User: A lone cysteine lies on a strand at this site on a DUF3782 domain-containing protein from Cyanophyceae. What makes an antibody Fv suit the surface around it?

The target is: MEPAVLRLFQEKGIDVKEVYPRARTKRQGFAMEIDILAVDDTELVLVECKSRLSKDDVDEFVEKLTRFKDSFPHYRNFKAYGSVAGIEINEGIDRYAYRQGLFVIKPSGEGVAIANDDDFQPTAW

The starting design is: VH: QVQLVQSGAEVKKPGASVKVSCKASGYTFLAHDIHWVRQAPGQGLEWVGWIYPLLGLPFYAQKFRGRVTMTRDTSISTAYMELSRLRSDDTAVYYCARLPSSKYDPDDFFGPWGRGTLVTVSS VL: QAVLTQPPSVSGAPGQRVTISCTGSSSNNLGDYDVHWYQQLPGTAPKLLIYEDNKRASGVPDRFSGSKSGTSASLAITGLQAEDEADYYCQSGGDQYNPVVFGGGTQLTVL

Here is the predicted structure of the unmutated complex.
Amino acid sequence: MEPAVLRLFQEKGIDVKEVYPRARTKRQGFAMEIDILAVDDTELVLVECKSRLSKDDVDEFVEKLTRFKDSFPHYRNFKAYGSVAGIEINEGIDRYAYRQGLFVIKPSGEGVAIANDDDFQPTAW
Amino acid sequence: QVQLVQSGAEVKKPGASVKVSCKASGYTFLAHDIHWVRQAPGQGLEWVGWIYPLLGLPFYAQKFRGRVTMTRDTSISTAYMELSRLRSDDTAVYYCARLPSSKYDPDDFFGPWGRGTLVTVSS
Amino acid sequence: QAVLTQPPSVSGAPGQRVTISCTGSSSNNLGDYDVHWYQQLPGTAPKLLIYEDNKRASGVPDRFSGSKSGTSASLAITGLQAEDEADYYCQSGGDQYNPVVFGGGTQLTVL
Repeated sequence: MEPAVLRLFQEKGIDVKEVYPRARTKRQGFAMEIDILAVDDTELVLVECKSRLSKDDVDEFVEKLTRFKDSFPHYRNFKAYGSVAGIEINEGIDRYAYRQGLFVIKPSGEGVAIANDDDFQPTAW
Repeated sequence: QVQLVQSGAEVKKPGASVKVSCKASGYTFLAHDIHWVRQAPGQGLEWVGWIYPLLGLPFYAQKFRGRVTMTRDTSISTAYMELSRLRSDDTAVYYCARLPSSKYDPDDFFGPWGRGTLVTVSS
Repeated sequence: QAVLTQPPSVSGAPGQRVTISCTGSSSNNLGDYDVHWYQQLPGTAPKLLIYEDNKRASGVPDRFSGSKSGTSASLAITGLQAEDEADYYCQSGGDQYNPVVFGGGTQLTVL
């Protein structure tokens, strides 16, 4: 059975096929950990997961996105997108993440859904 | 105060499936991975996989891919592991366990553990 | 494929010191990630004993200690007691395909 998170992004036109939890590098000066990395041959999504998502969390994640290809140089030619996921995401913080070009994943019924509307255009990093 | 309460022992025939449950309490269920580890009689511990409840995102050890399915029911704070096409060498105690970090970290340790669920597969 | 190797058994008399080794089989798991140790008494779930290479879990006596050097880790038990008779497992991070690795386990016999 395909992981639900892959299906969420595929439905948004990002055809990711593999999921790597806690992708990390310990290279000196470039250490980085990624909660969830969803990948295909040409594009990928970094997913940052928090129980309660704050503005500072979003800002830190955007900084991580700007440094991602320096820490993982074999993805240099991929289209890289970002997403946040949280149990508690206040309306203001989800709108803030939206304006930063991030997907927002929230609990929905028994599962999760991408909360971004059809007008959303994700930022590539 | 974190507790993981597992379903009772199961006896199955080869070729059947089994679904073990793990009900969590004392913490925010959606926030923490639930891991599954098994132990055949007289053998060591073997990691089966995990599920991240917020996303419903499982990750399976390579050995079990294609036979294991991990799910959860967020309304009752319960994780499930289903193993299909059972063989006699699937006889084991199946533990659920949690880590201190909210999400998987390769530097993390296991605890607390459920008491385990004995699954016996016999002809 | 990442493997953590432990001796299948060790033994010691009461009051003695024993050590249990945990050795990585490749260049990647013990040098990259913390090593943890579990005690398992018969018929029970594993219990955390040592975490993050050398830190004792709550309630664990100071006669238990852990260390790590390079690709090898060690659990030491001093002042061996009869209740220490158990199975012991090391555990560490693995690779992106099998991210959790347990050692094969060591049966400790006292006397």

Model: Every structure and binding effect discussed here is computed, not measured. Numbering is sequential along each chain, and antibody residues are marked VH or VL; all others are the target's. The model cannot place the starting design with confidence.

User: What happens with VH K103W, in CDR-H3?

Model: Predicted binding is weaker. Neither the lysine nor the tryptophan version has a reliable pose, so contacts cannot say why. The starting design remains the running best.

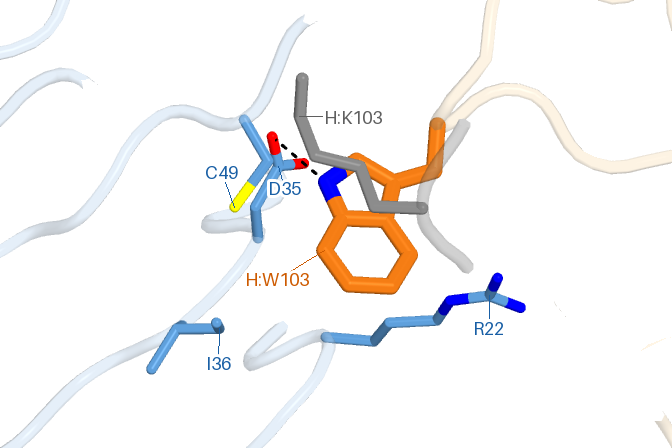
VH K103W near Arg22, Asp35, Ile36 and Cys49, with the old binder laid onto the new pose, the old side chain gray, the new one orange and target residues blue. Each close-up shows one of several predicted models, with close polar atoms joined by dashes; a bond that most other predictions lack is treated as absent in the text.

User: And VL G93D, in CDR-L3?

Model: The design is far more likely to bind, by the model. A credible pose emerges, in which the aspartate forms salt bridges with Arg22 and Arg24. Glycine offers these positive charges no partner, so the carboxylate probably anchors the antibody, despite the like charge of Glu33 nearby. This becomes the running best.

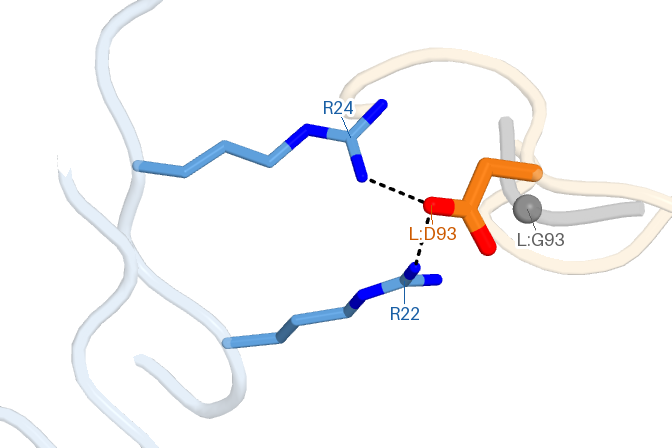
VL G93D with Arg22 and Arg24, the old binder laid onto the new pose.

User: What does VH L54F do in CDR-H2?

Model: Predicted affinity rises sharply. Leucine rests against Ile87, Pro107 and Val112; phenylalanine keeps these and reaches Ala85, Gly86 and Lys106, apparently filling a largely nonpolar patch more completely. Elsewhere, VH Asp33 gains a salt bridge to Arg22 and VH Trp50 meets Pro21, while some contacts lapse, including VH Leu30 with Pro107. The substitution is carried forward.

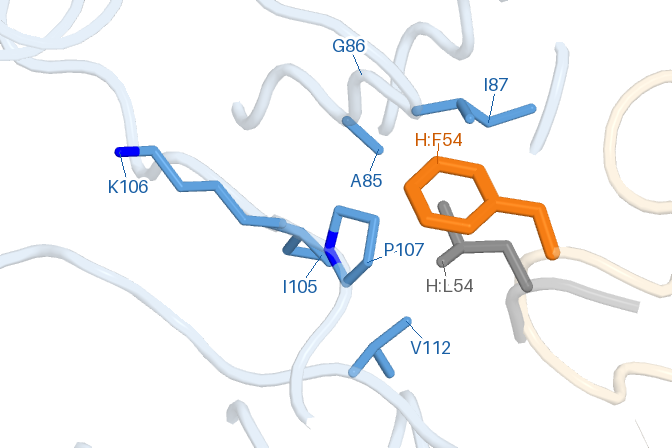
VH L54F among Ala85, Gly86, Ile87, Lys106, Pro107 and Val112.

User: How about VH Y52F, in the same loop?

Model: It is predicted to destabilize the complex greatly. Either ring lies against Cys49, but VH Lys103 loses its hydrogen bond to that cysteine's backbone and comes near the like charge of Lys64. The VH Asp33 salt bridge also goes. The hydroxyl may help organize this region, and tyrosine stays.

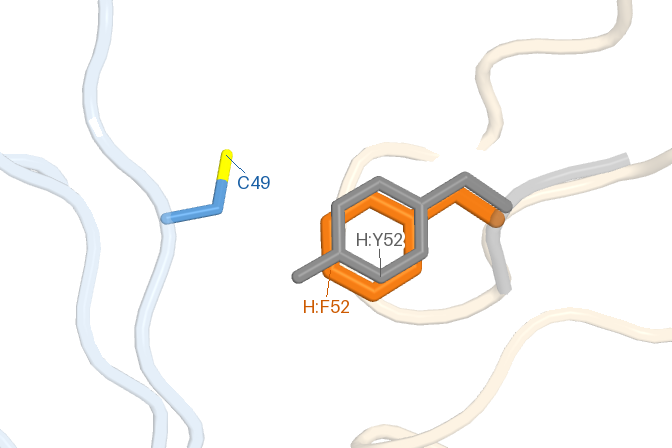
VH Y52F beside Cys49.

User: What comes of VH L55F?

Model: Predicted binding is essentially unchanged. Leucine touches Val112, whereas phenylalanine also reaches Ala4, Val5, Ile36, Val47, Ala85 and Ile105, with a backbone hydrogen bond to Ala4. However, VH Trp50 leaves Pro21 and VH Asp33 leaves Arg22, so gains and losses may cancel. The running best keeps leucine.

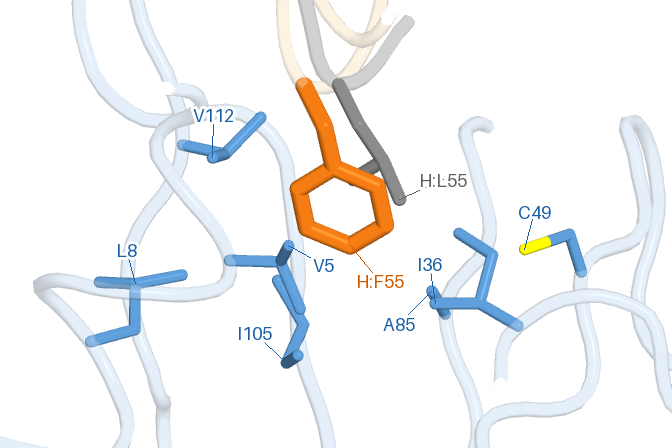
VH L55F with Val5, Ile36, Ala85, Ile105 and Val112.

User: And a round with VH A31N, in CDR-H1?

Model: Predicted affinity falls. Asparagine, like alanine, only grazes Ser51 and Ile87, so its amide finds no evident partner. VH Phe59 gains contact with Val19 and the VH Asp33 salt bridge disappears, but the cause is unclear. Alanine stays.

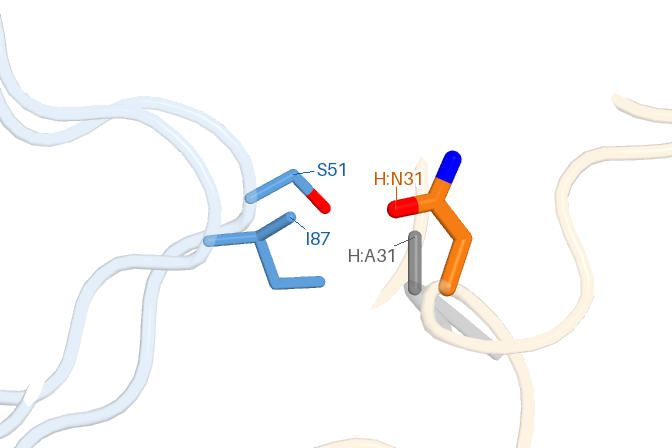
VH A31N near Ser51 and Ile87.

User: What about VH F59Y, in CDR-H2?

Model: Predicted affinity holds about level. Both rings sit on Pro21, and the hydroxyl seems to add nothing. VH Asp33 parts from Arg22 and VL Asp32 stops resting on Lys26, at little apparent cost. Phenylalanine is retained.

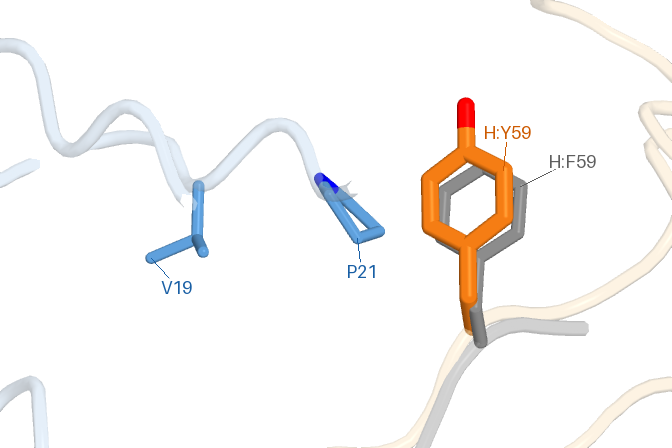
VH F59Y with Val19 and Pro21.

User: How does VH Y52W fare?

Model: Predicted binding is much weaker. The bulkier ring meets Ile36 instead of Cys49, and VH Lys103 again loses its hydrogen bond to the Cys49 backbone. New contacts, including a salt bridge from VH Asp105 to Arg52, evidently do not compensate. Tryptophan, like phenylalanine, lacks tyrosine's hydroxyl, which may be their shared problem. It is dropped.

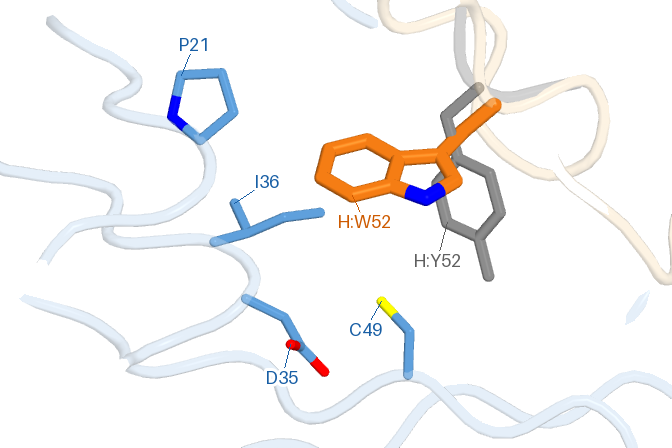
VH Y52W among Pro21, Asp35, Ile36 and Cys49.

User: What does VH A31V give?

Model: The design is less likely to bind, by the model. Valine brushes Ser51 and Ile87 just as alanine does, and nothing else shifts, so contacts do not explain it. Since asparagine also loses here, small size may matter. Alanine remains.

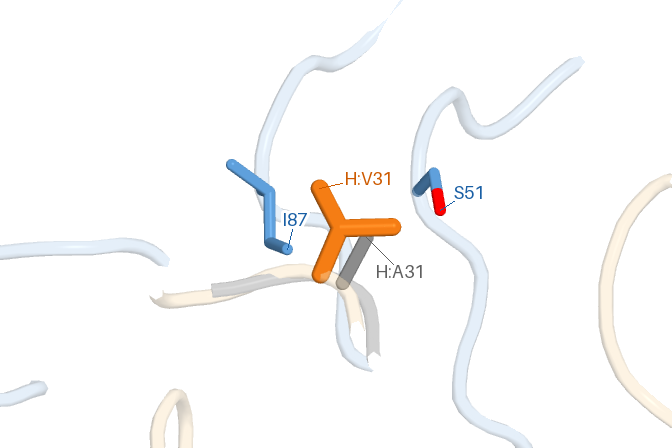
VH A31V near Ser51 and Ile87.

User: And next door, VH L30D?

Model: Predicted binding is greatly reduced. Leucine nestles against Ile87, while aspartate hardly reaches it, and packing on Pro21 by VH Trp50 and on Lys26 by VL Asp32 is lost. A charge is probably a poor exchange for a hydrophobic contact here. Leucine is kept.

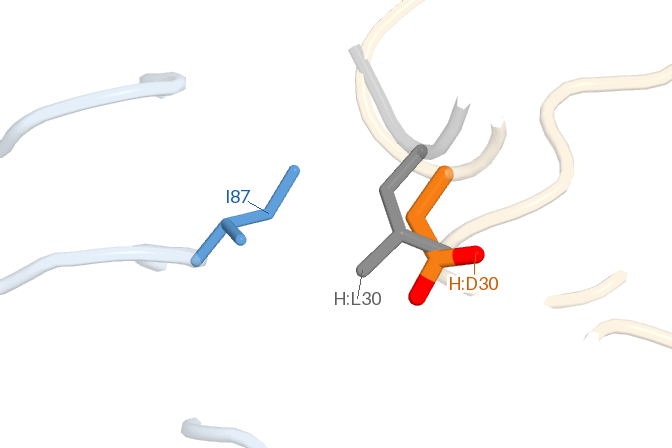
VH L30D beside Ile87.

User: What follows from VH F54T?

Model: Predicted affinity falls steeply. With the ring gone from the patch around Ile87, Pro107 and Val112, the model no longer finds a dependable pose. Threonine is presumably too small and polar for a place that leucine serves and phenylalanine serves better. The running best stands.

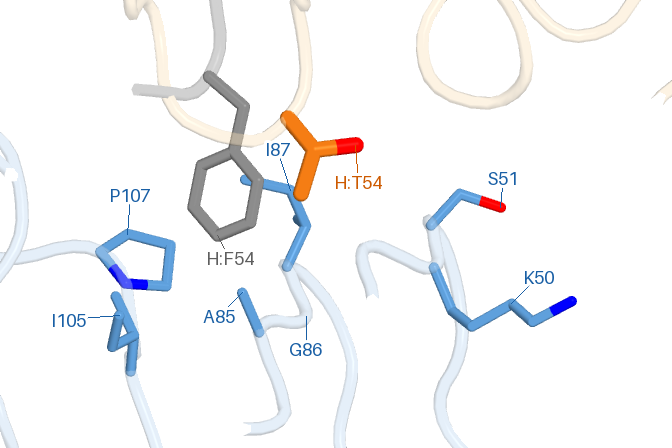
VH F54T with Ala85, Gly86, Ile87, Ile105 and Pro107.

User: What about VH G56D, in CDR-H2?

Model: It is predicted to stabilize the complex. Neither glycine nor aspartate touches the target consistently, so the effect is probably indirect, perhaps through loop shape. Framework residue VH Arg72 gains a hydrogen bond to the Glu110 backbone, while the VH Asp33 salt bridge is lost. The substitution joins the running best.

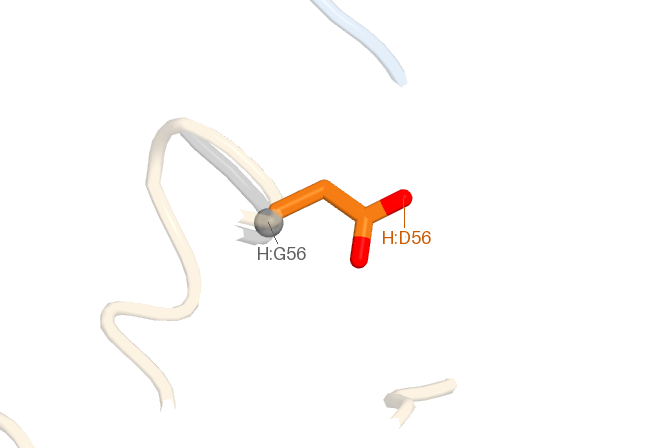
VH G56D, with no target residue close enough to draw.

User: How does VH Y52F behave on this background?

Model: Predicted binding is again far weaker. Both rings meet Cys49, and this time no other contact changes. That points to the hydroxyl itself, although the contacts do not reveal its role. Tyrosine stays.

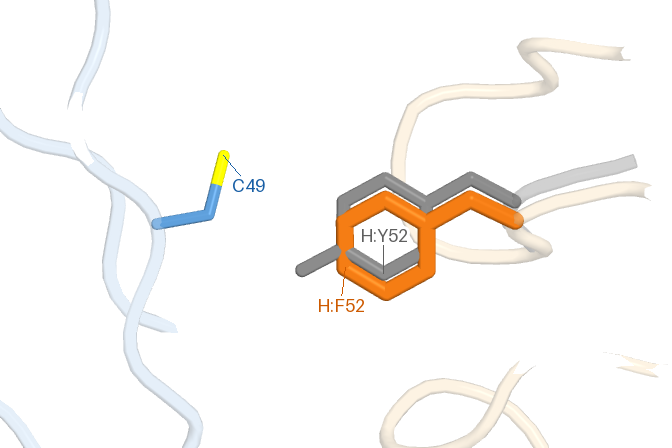
VH Y52F next to Cys49.

User: And VL Y33F, in CDR-L1?

Model: The design is about as likely to bind, by the model. Either ring lies along Arg24 and Lys26, suggesting that this hydroxyl is dispensable. The VH Asp33 salt bridge to Arg22 returns without clear benefit, and the substitution is not adopted.

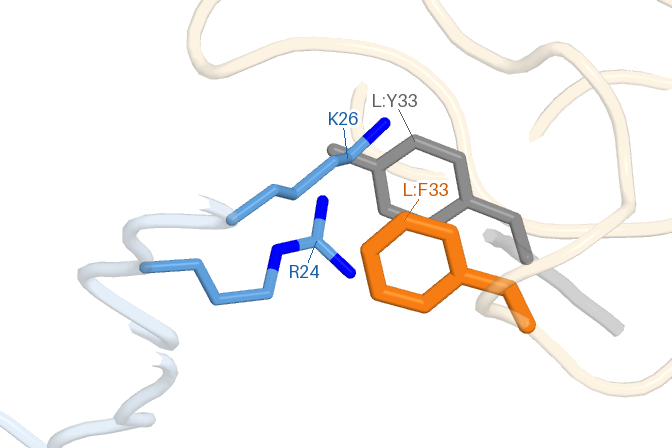
VL Y33F with Arg24 and Lys26.

User: What does a round with VL N29D show?

Model: Predicted binding is much the same. Asparagine has no lasting target contact, and aspartate only skims Lys26. VL Asp32 gains a salt bridge to that lysine, perhaps too exposed to water to add much. Asparagine is retained.

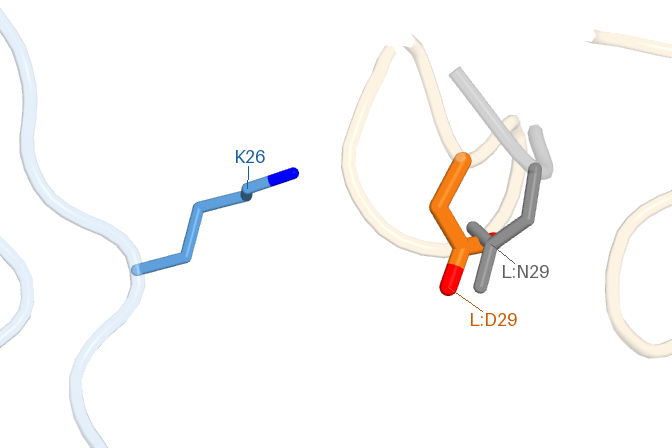
VL N29D near Lys26.

User: Which design is best overall?

Model: The one combining VL G93D, VH L54F and VH G56D, which has a confidently modelled interface and far stronger predicted binding than the start.

Its sequence is: VH: QVQLVQSGAEVKKPGASVKVSCKASGYTFLAHDIHWVRQAPGQGLEWVGWIYPFLDLPFYAQKFRGRVTMTRDTSISTAYMELSRLRSDDTAVYYCARLPSSKYDPDDFFGPWGRGTLVTVSS VL: QAVLTQPPSVSGAPGQRVTISCTGSSSNNLGDYDVHWYQQLPGTAPKLLIYEDNKRASGVPDRFSGSKSGTSASLAITGLQAEDEADYYCQSDGDQYNPVVFGGGTQLTVL

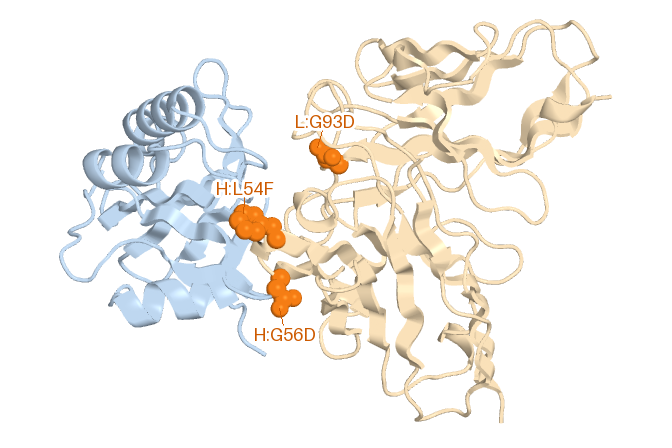
The whole final complex, with the target pale blue, the binder pale orange and the side chains from VL G93D, VH L54F and VH G56D as orange spheres.

User: So what does this target want from a binder?

Model: The predictions favor a carboxylate at VL 93 facing Arg22 and Arg24, phenylalanine at VH 54 on the patch around Ile87 and Pro107, and specifically tyrosine at VH 52 against Cys49. They also favor hydrophobic leucine at VH 30 beside Ile87, small alanine at VH 31 and, probably indirectly, aspartate at VH 56. In the final model, VH Lys103 pairs with Asp35, VH Trp50 and VH Phe59 cover Pro21, and VL Tyr33 lies on Arg24 and Lys26.

Extra contacts alone, as with phenylalanine at VH 55 or aspartate at VL 29, bring no clear predicted gain. The predictions argue against threonine at VH 54, other aromatic rings at VH 52, a negative charge at VH 30, larger side chains at VH 31 and, on the starting design at least, tryptophan at VH 103.